The starting design was a nanobody (VHH) modelled against a fimbrial biogenesis chaperone from Pseudomonadota, or possibly one domain of that protein. The effects described here are structural model predictions: the structures and outcomes are plausible, but none was measured. Residues are numbered sequentially along each chain, not by an antibody scheme.

Target sequence: MFFRPENLKGSVEDSASGLQWKLVKDGIETALEVRNPSAFHVSFSRVALVLDGKEIESENRPMVAPGKTERFVLNGLPVTPGVKAEVRFKTIDDYGGAVSHAVAL

Starting nanobody sequence: QVQLQESGGGLVQPGGSLRLSCAASGSISRIDAAGWYRQAPGKQREPVAISGVLGLTAYAEPVKGRFTISRDNAQNKVYLQMNSLKPEDTAVYYCWLKLYGRPPRSWGQGTQVTVSS

Folding the sequences together gives this model.
């Protein structure tokens, strides 16, 4: 039996691909912010920023609720405008499995 | 288990200089980043300087051009050179370190800096 509405993007994987990432200023440091525009909660087993080939793993991994924004603490990244970066993250799917993603910023 | 100890604080006249040191002891891995915060009486703790990943640095606006952060990773030390000190620089100064493989960052116990005529 299928209960998913036709107009709802229907899975955690779709929700993960729709996440909106940006670097934000936190005093003289940089934090990583995510907005979840989907109708689903998104849970993370890992979040990291890749900058100039170096991976900076976040200190925390809050779940992000539908329509909400959360911040990941990177510790030790100064405010650096205009640098090329990538977010690598793992989400926890409905079956407890980890799914890897990468998004250019 | 890492312990941080600040030193080099004290009483200084306006326009003077101090060099703060932060020494790390215990089980020390590679230092990925280091920095300084300060807290004046009755105020929130605020950032001062960071020597971060990729050799990048940043300074709080009130101290730009007057303070310089540096690191000696071989000796596990972090320094803050403070020049042209002003009464508003009076605070307890805290160092912190971020070690490879050890989130969250480690903090020192602080050293008092007093700038007064």
């Amino acid at each position: 039996m299928f209960f998913r509405p036709e107009n709802l993007k229907g899975s955690v994987e779709d929700s993960a691909s729709g996440l909106q990432w940006k670097l934000v200023k936190d005093g003289i440091e940089t934090a990583l912010e995510v907005r979840n525009p989907s109708a689903f909660h998104v849970s993370f087993s890992r979040v990291a920023l890749v900058l100039d080939g170096k991976e900076i793993e976040s200190e925390n991994r809050p779940m992000v609720a539908p329509g909400k924004t959360e911040r990941f603490v990177l510790n030790g990244l100064p405010v650096t405008p205009g640098v090329k970066a990538e977010v690598r993250f793992k989400t926890i799917d409905d079956y407890g499995g980890a799914v890897s993603h990468a998004v250019a910023l | 288990q890492v312990q941080l100890q600040e030193s080099g604080g004290g009483l200084v006249q306006p326009g003077g200089s101090l060099r703060l040191s932060c020494a790390a002891s215990g089980s020390i891995s590679r230092i990925d980043a280091a920095g300084w915060y300060r807290q004046a009486p009755g105020k929130q703790r605020e950032p001062v300087a960071i020597s971060g990943v990729l050799g990048l640095t940043a300074y709080a606006e009130p101290v730009k051009g007057r303070f310089t952060i540096s690191r000696d990773n071989a000796q596990n030390k972090v320094y803050l050179q403070m020049n042209s000190l002003k009464p508003e620089d009076t605070a307890v100064y805290y160092c912190w370190l971020k070690l490879y493989g050890r989130p969250p960052r480690s903090w020192g116990q602080g050293t008092q800096v007093t700038v007064s005529s």

The nanobody sat across a target loop running from N75 to T80. In its CDR2, I50 lay against target I28, E29, G76 and P78, while V53 touched target I56 and L77 and made a backbone-to-backbone hydrogen bond with G76. Binder L54 rested on target L51, D52 and K54, and binder L56 on target P78 and T80. Framework residue P47 met target I28, and binder A33 and W96 flanked target G76.

From CDR3, K98 touched target N75, P103 touched target E59, and R105 formed a salt bridge with target E29 and a hydrogen bond with N75. In CDR1, R30 lay near the like charge of target K54. Each step was compared with the parent sequence, meaning the best design up to that point.

## Step 1: binder position 54

The CDR2 substitution L54->P was predicted to weaken binding. Leucine had lain against target L51, D52 and K54, whereas the proline variant could not be placed on the target with confidence. Proline has less reach and restricts the backbone, and either property may have disturbed this contact. The parent sequence was kept.

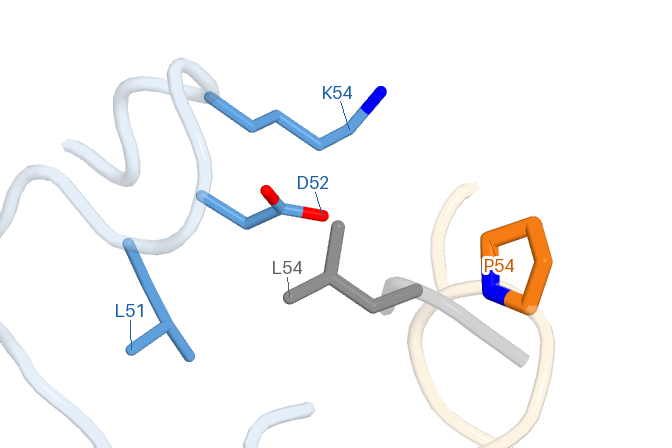
L54->P laid onto the earlier design's pose beside target L51, D52 and K54, with the old side chain in gray, the new one in orange and target residues in blue. Here and below, any dashes link polar atoms that lie close in one sampled model; the text goes by what most predictions agree on, which may be fewer bonds.

## Step 2: binder position 53

With V53->S, the nanobody was predicted to bind more weakly. Serine kept the backbone hydrogen bond to target G76 but gave up valine's contacts with target I56 and L77. Neighbouring binder L54 and L56 also lost touch with target D52 and T80, respectively. A small polar group was probably a poor partner for the two hydrophobic side chains, and the substitution was dropped.

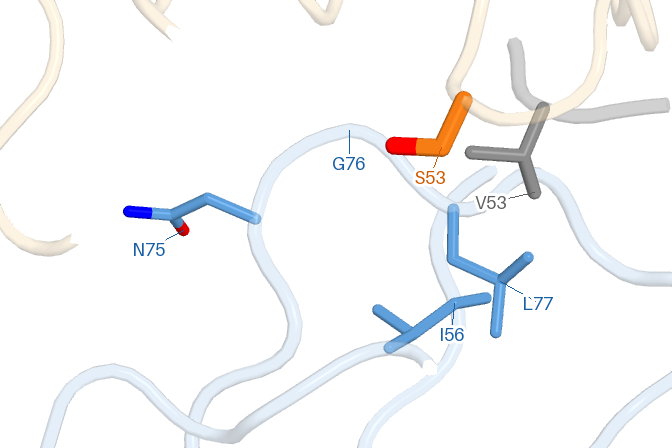
V53->S with target I56, N75, G76 and L77.

## Step 3: binder position 58

A58->W was predicted to weaken binding greatly. The CDR2 alanine had only grazed target I28, P78 and V79, and tryptophan left no reliable model of the complex. Light contact need not mean spare room, and the indole ring was probably too large for the gap. Alanine stayed.

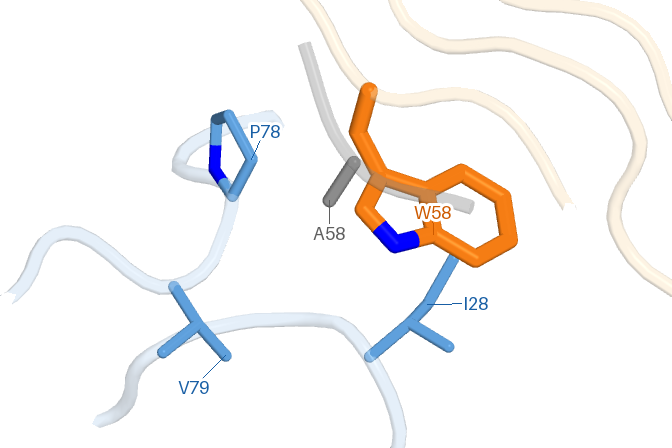
A58->W with target I28, P78 and V79.

## Step 4: binder position 58

The smaller substitution A58->V was also predicted to weaken binding. Valine did pack against target I28 and P78, and binder Y37 reached target E29. However, binder I50 lost target G76, binder L56 lost target T80, and binder R105 lost its hydrogen bond to target N75. Even modest added bulk seemed to shift the interface at the expense of other contacts, so the parent sequence stood.

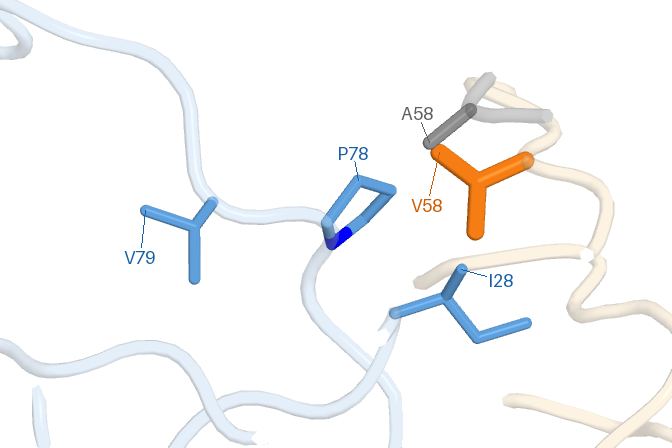
A58->V with target I28, P78 and V79.

## Step 5: binder position 98

The variant carrying K98->M in CDR3 was predicted to bind more weakly. Lysine had rested on target N75, while methionine lay against target I56. Binder Y37 and P47 gained contact with target E29, but binder R105 lost both its salt bridge to E29 and its hydrogen bond to N75. The new hydrophobic contact apparently did not repay these polar losses, and lysine was retained.

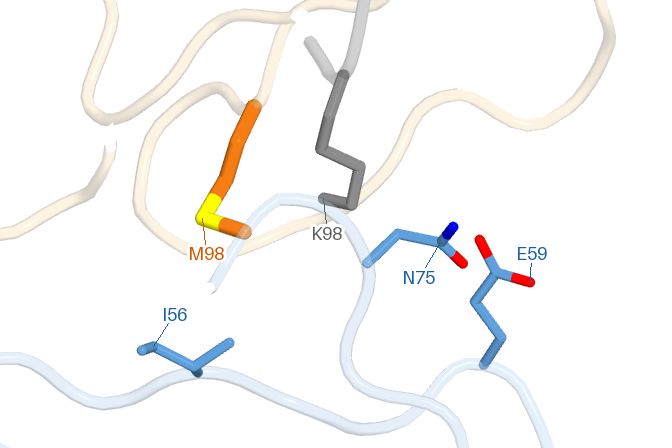
K98->M with target I56, E59 and N75.

## Step 6: binder positions 30, 56 and 105

Together, R30->V, L56->V and R105->I were predicted to weaken binding sharply, and no dependable pose emerged. The set removed a positive charge near target K54, shortened the side chain on target P78 and T80, and eliminated the polar links to target E29 and N75. Losing those links was a plausible cause, but the three effects could not be separated. None of the substitutions was kept.

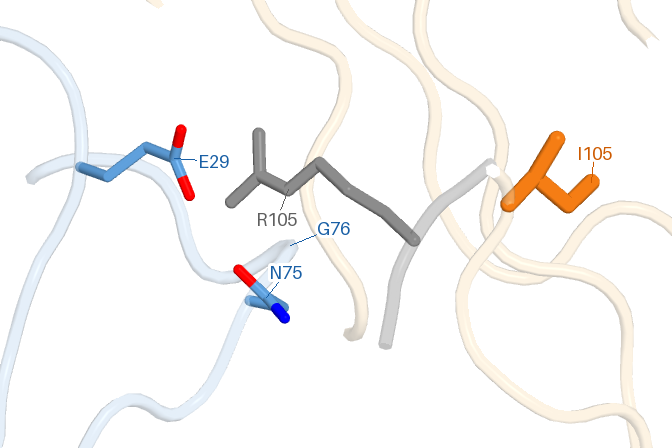
R105->I laid onto the earlier design's pose, with target E29, N75 and G76.

## Step 7: binder position 54

L54->R was predicted to weaken binding, and the variant's position on the target was uncertain. Arginine might have paired with target D52, but leucine's other partners were hydrophobic L51 and positively charged K54, neither of which suits a cation. Taken with the proline result, this suggested a need for a nonpolar side chain of about leucine's size. The parent sequence was unchanged.

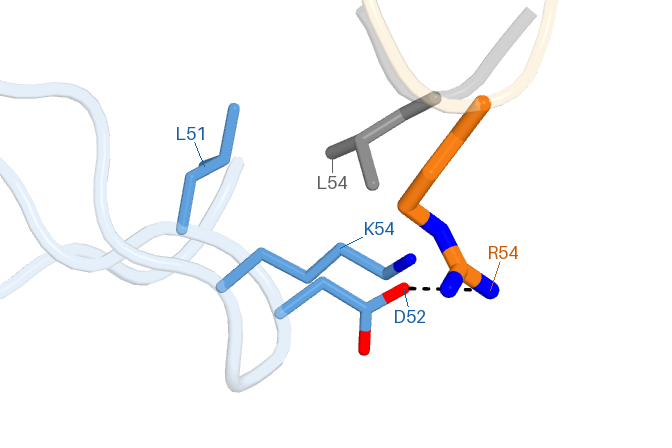
L54->R with target L51, D52 and K54.

## Step 8: binder position 52

After G52->Y, the nanobody was predicted to bind far more weakly. This CDR2 glycine had made only glancing contact with target G76 and P78, and the tyrosine variant found no convincing placement. An aromatic ring probably crowded a spot where the two backbones ran close together. Glycine remained.

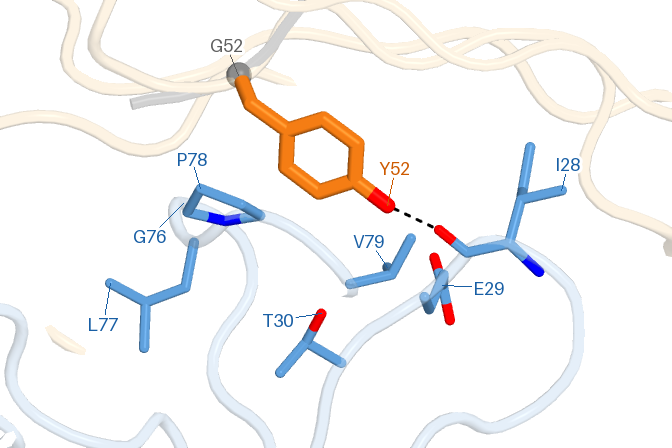
G52->Y with target I28, E29, T30, G76, L77, P78 and V79.

## Step 9: binder positions 53, 59 and 103

The combination of V53->I, Y59->L and P103->V was predicted to strengthen binding. Isoleucine preserved valine's contacts with target I56 and L77 and the backbone bond to G76, and it also reached target L51. Binder L59, like the tyrosine before it, only brushed target I28. Binder V103 lay against target E57, where proline had touched E59.

Elsewhere, binder K98 gained contact with target I56 and a hydrogen bond to the backbone of target E57, and binder A58 met target P78, although binder L56 lost target T80. Fuller hydrophobic packing at position 53 would agree with the serine result, but no single substitution could be credited. All three entered the new parent sequence.

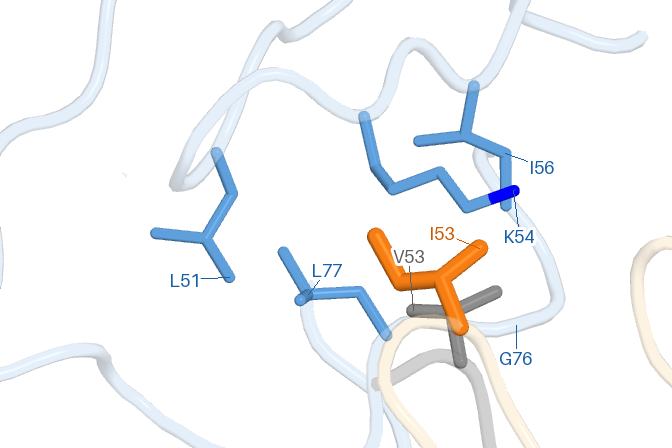
V53->I with target L51, K54, I56, G76 and L77.

## Step 10: binder position 104

With P104->S in CDR3, the design was predicted to bind more tightly. Proline had scarcely reached target E59, whereas serine formed a hydrogen bond with it. Binder V103 gained a backbone hydrogen bond to target N75, and binder L56 recovered target T80. In exchange, binder K98 lost its contacts with target I56 and E57 and a salt bridge with E59.

A small hydrogen-bond donor suits a carboxylate, and removing the proline ring may also have let the loop settle differently. Serine was carried forward in the parent sequence.

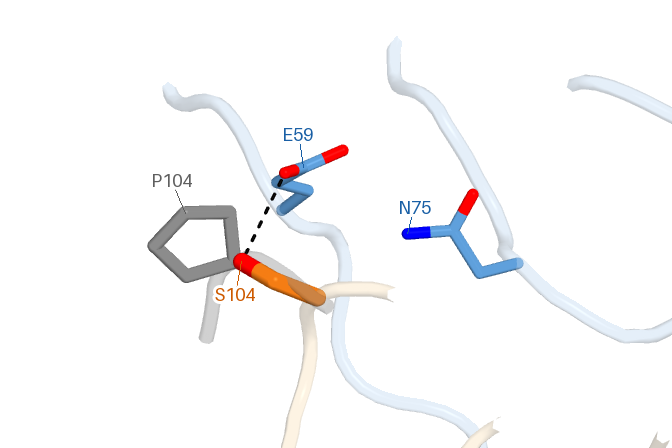
P104->S with target E59 and N75.

## Step 11: binder position 50

I50->R was predicted to weaken binding severely. Isoleucine had sat among target I28, E29, G76 and P78, and with arginine the complex could no longer be modelled confidently. Despite the nearby glutamate, the site probably could not accommodate a long, charged side chain in place of a compact hydrophobic one. The substitution was discarded.

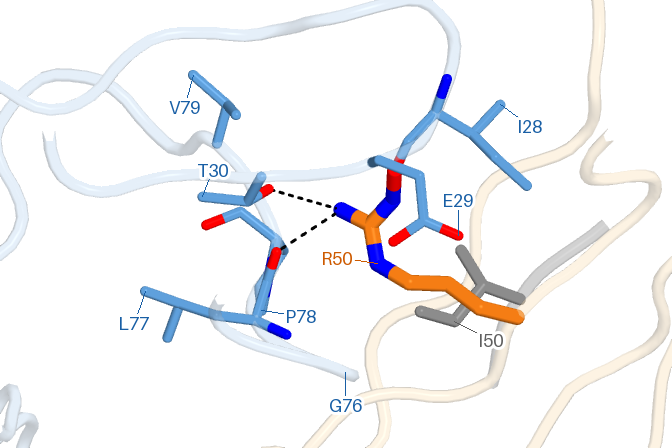
I50->R with target I28, E29, T30, G76, L77, P78 and V79.

## Step 12: binder positions 28, 103 and 104

A variant combining I28->V, V103->P and S104->P was predicted to bind much more weakly. Binder position 28, in CDR1, had no consistent target contact with either residue. Proline at 103 kept target E57 and the backbone bond to N75 but lost E59, and proline at 104 could not make serine's hydrogen bond to target E59.

Restoring the two prolines thus loosened the hold on E59, in line with step 10. These contacts did not fully explain so large a drop, and an indirect effect of I28->V remained possible. The parent sequence was retained.

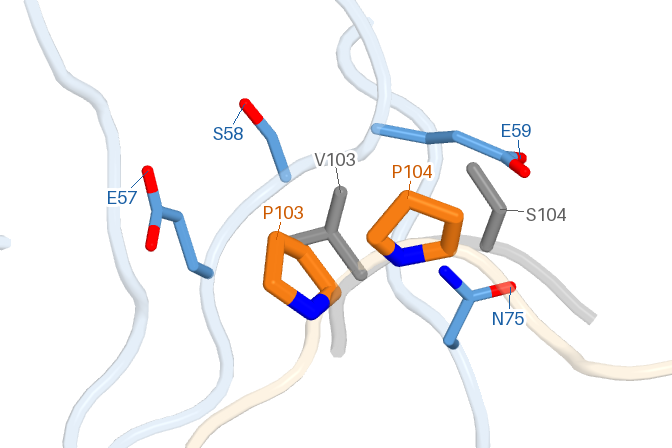
V103->P and S104->P with target E57, S58, E59 and N75.

## Step 13: binder positions 50, 58 and 104

Made at once, I50->S, A58->Y and S104->G were predicted to weaken binding markedly, leaving no trustworthy pose. The set removed the hydrophobic side chain between target I28 and P78, put a ring where larger residues had already fared poorly, and deleted the hydroxyl that bonded to target E59. Any of these could have contributed, and all were set aside.

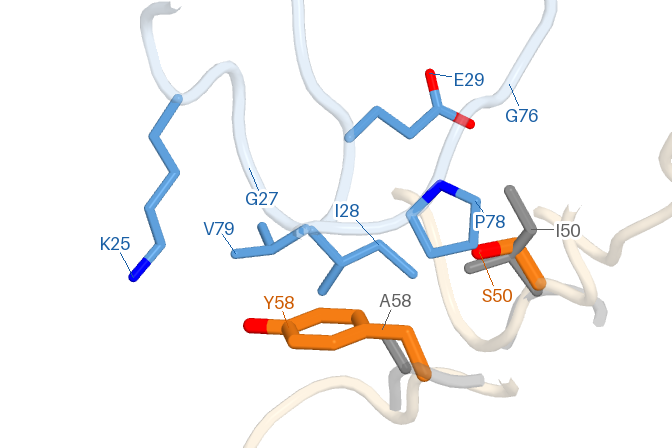
I50->S and A58->Y with target K25, G27, I28, E29, G76, P78 and V79.

## Step 14: binder position 56

L56->R was predicted to leave binding about the same. Arginine lay against target P78 and T80 just as leucine had, and binder K98 gained a hydrogen bond to the backbone of target N75. The position was probably exposed enough for arginine's carbon chain to supply the contact while its charge faced solvent. With no clear gain, the parent sequence kept leucine.

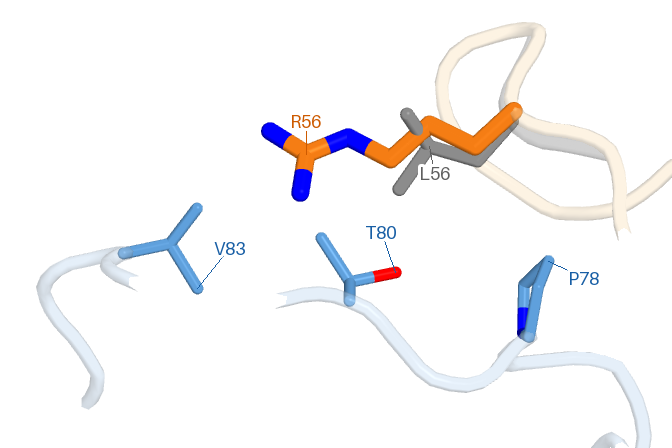
L56->R with target P78, T80 and V83.

## Step 15: binder positions 52, 57 and 105

The design with G52->R, T57->R and R105->W was predicted to bind far more weakly, and its pose was unresolved. Binder G52 had lightly touched target G76 and P78, and binder T57 had just reached P78, so two long cations may have crowded that loop. Tryptophan also could not replace the salt bridge from position 105 to target E29. The share of each substitution was unknown, and none was adopted.

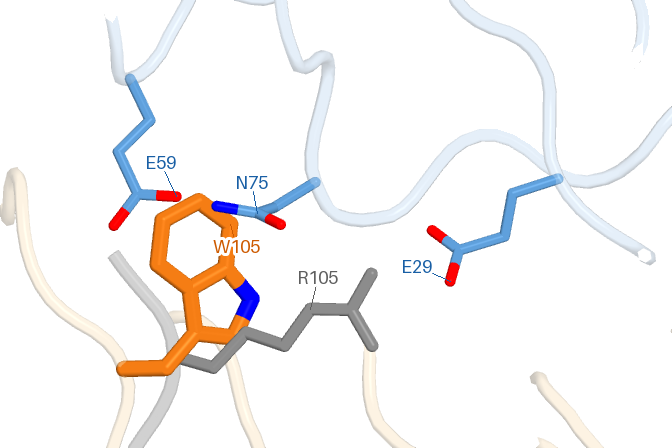
R105->W laid onto the earlier design's pose, with target E29, E59 and N75.

## Step 16: binder position 54

Predicted binding was essentially unchanged by L54->I. Isoleucine met the same target residues, L51, D52 and K54. Binder R30 no longer lay near the like charge of target K54, but this brought no evident benefit. Unlike proline and arginine, isoleucine matched leucine in size and character, which probably explained the tolerance. Leucine stayed in the parent sequence.

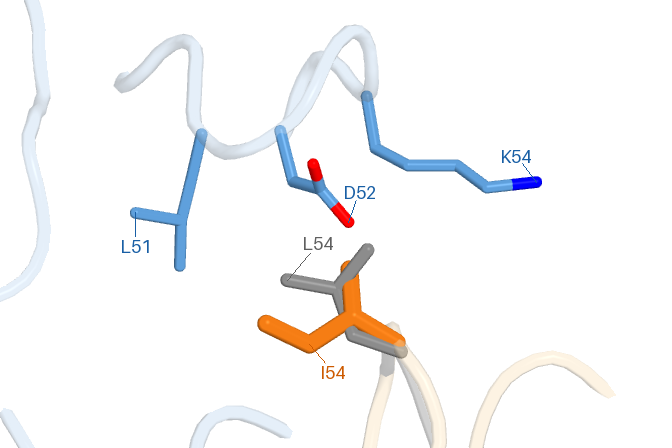
L54->I with target L51, D52 and K54.

## Step 17: binder position 52

G52->D was predicted to weaken binding. Aspartate pressed against target P78, which glycine had only skimmed, and binder A58 and W96 gained contact with target I28 and G76, respectively. Next door, however, binder I53 lost target I56 and its backbone hydrogen bond to G76. Even a short side chain seemed to push the backbones apart, consistent with the larger loss for tyrosine. Glycine was kept.

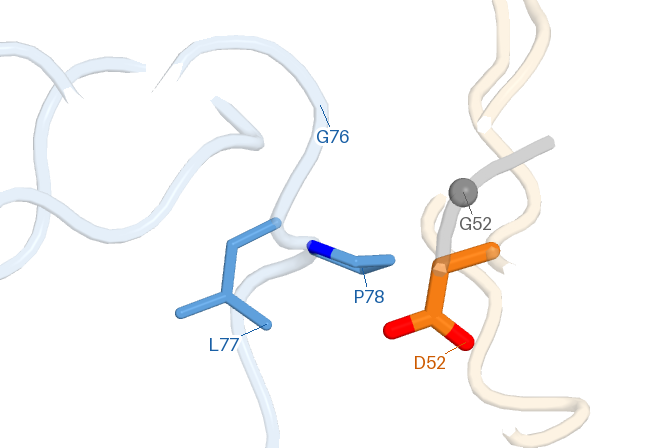
G52->D with target G76, L77 and P78.

## Step 18: binder position 105

The conservative substitution R105->K was predicted to strengthen binding. Lysine kept the salt bridge to target E29 as well as the hydrogen bond and packing with target N75, so the contacts did not explain the gain. Its smaller charged group may simply have fitted better. This variant became the parent sequence.

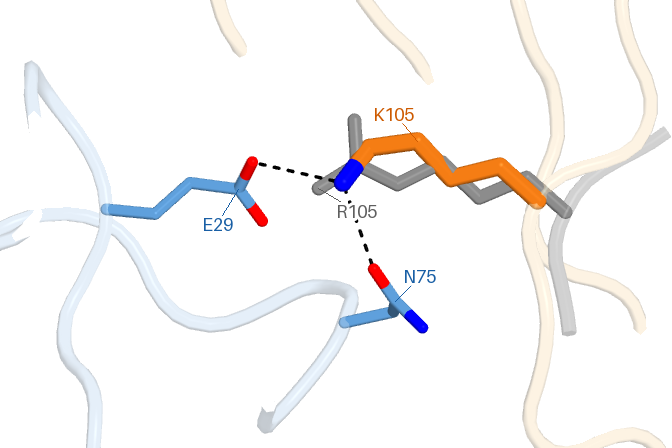
R105->K with target E29 and N75.

## The resulting design and the target's preferences

The best design overall came from step 18 and carried V53->I, Y59->L, P103->V, P104->S and R105->K. It was predicted to bind far more tightly than the starting nanobody, and its interface was modelled with confidence. That model also showed a salt bridge between binder D32 and target K54.

Final nanobody sequence: QVQLQESGGGLVQPGGSLRLSCAASGSISRIDAAGWYRQAPGKQREPVAISGILGLTALAEPVKGRFTISRDNAQNKVYLQMNSLKPEDTAVYYCWLKLYGRVSKSWGQGTQVTVSS

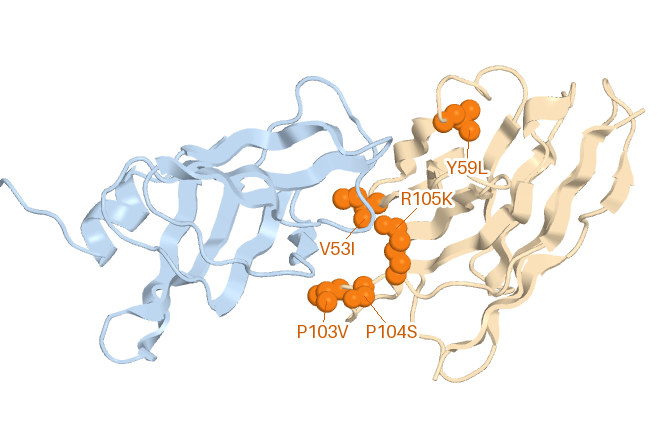
The whole final complex, with the target in pale blue, the binder in pale orange and the side chains that differ from the start as orange spheres.

The predictions favored a close, hydrophobic fit between CDR2 and the target loop around G76 and P78. Binder position 50 suited isoleucine against target I28 and P78. Position 53 suited a branched hydrophobic residue on target I56 and L77, with its backbone bonded to G76. Position 54 accepted leucine or isoleucine beside target L51, while position 56 tolerated leucine or arginine.

In CDR3, the predictions favored polar partners for the target's acidic and amide groups: serine at binder position 104 for E59, lysine at 98 beside N75, and a cation at 105 for E29 and N75, with lysine ahead of arginine. They argued against anything larger than glycine at binder position 52 or alanine at 58, arginine at 50 or 54, serine at 53, methionine at 98, and proline at 54 or 104.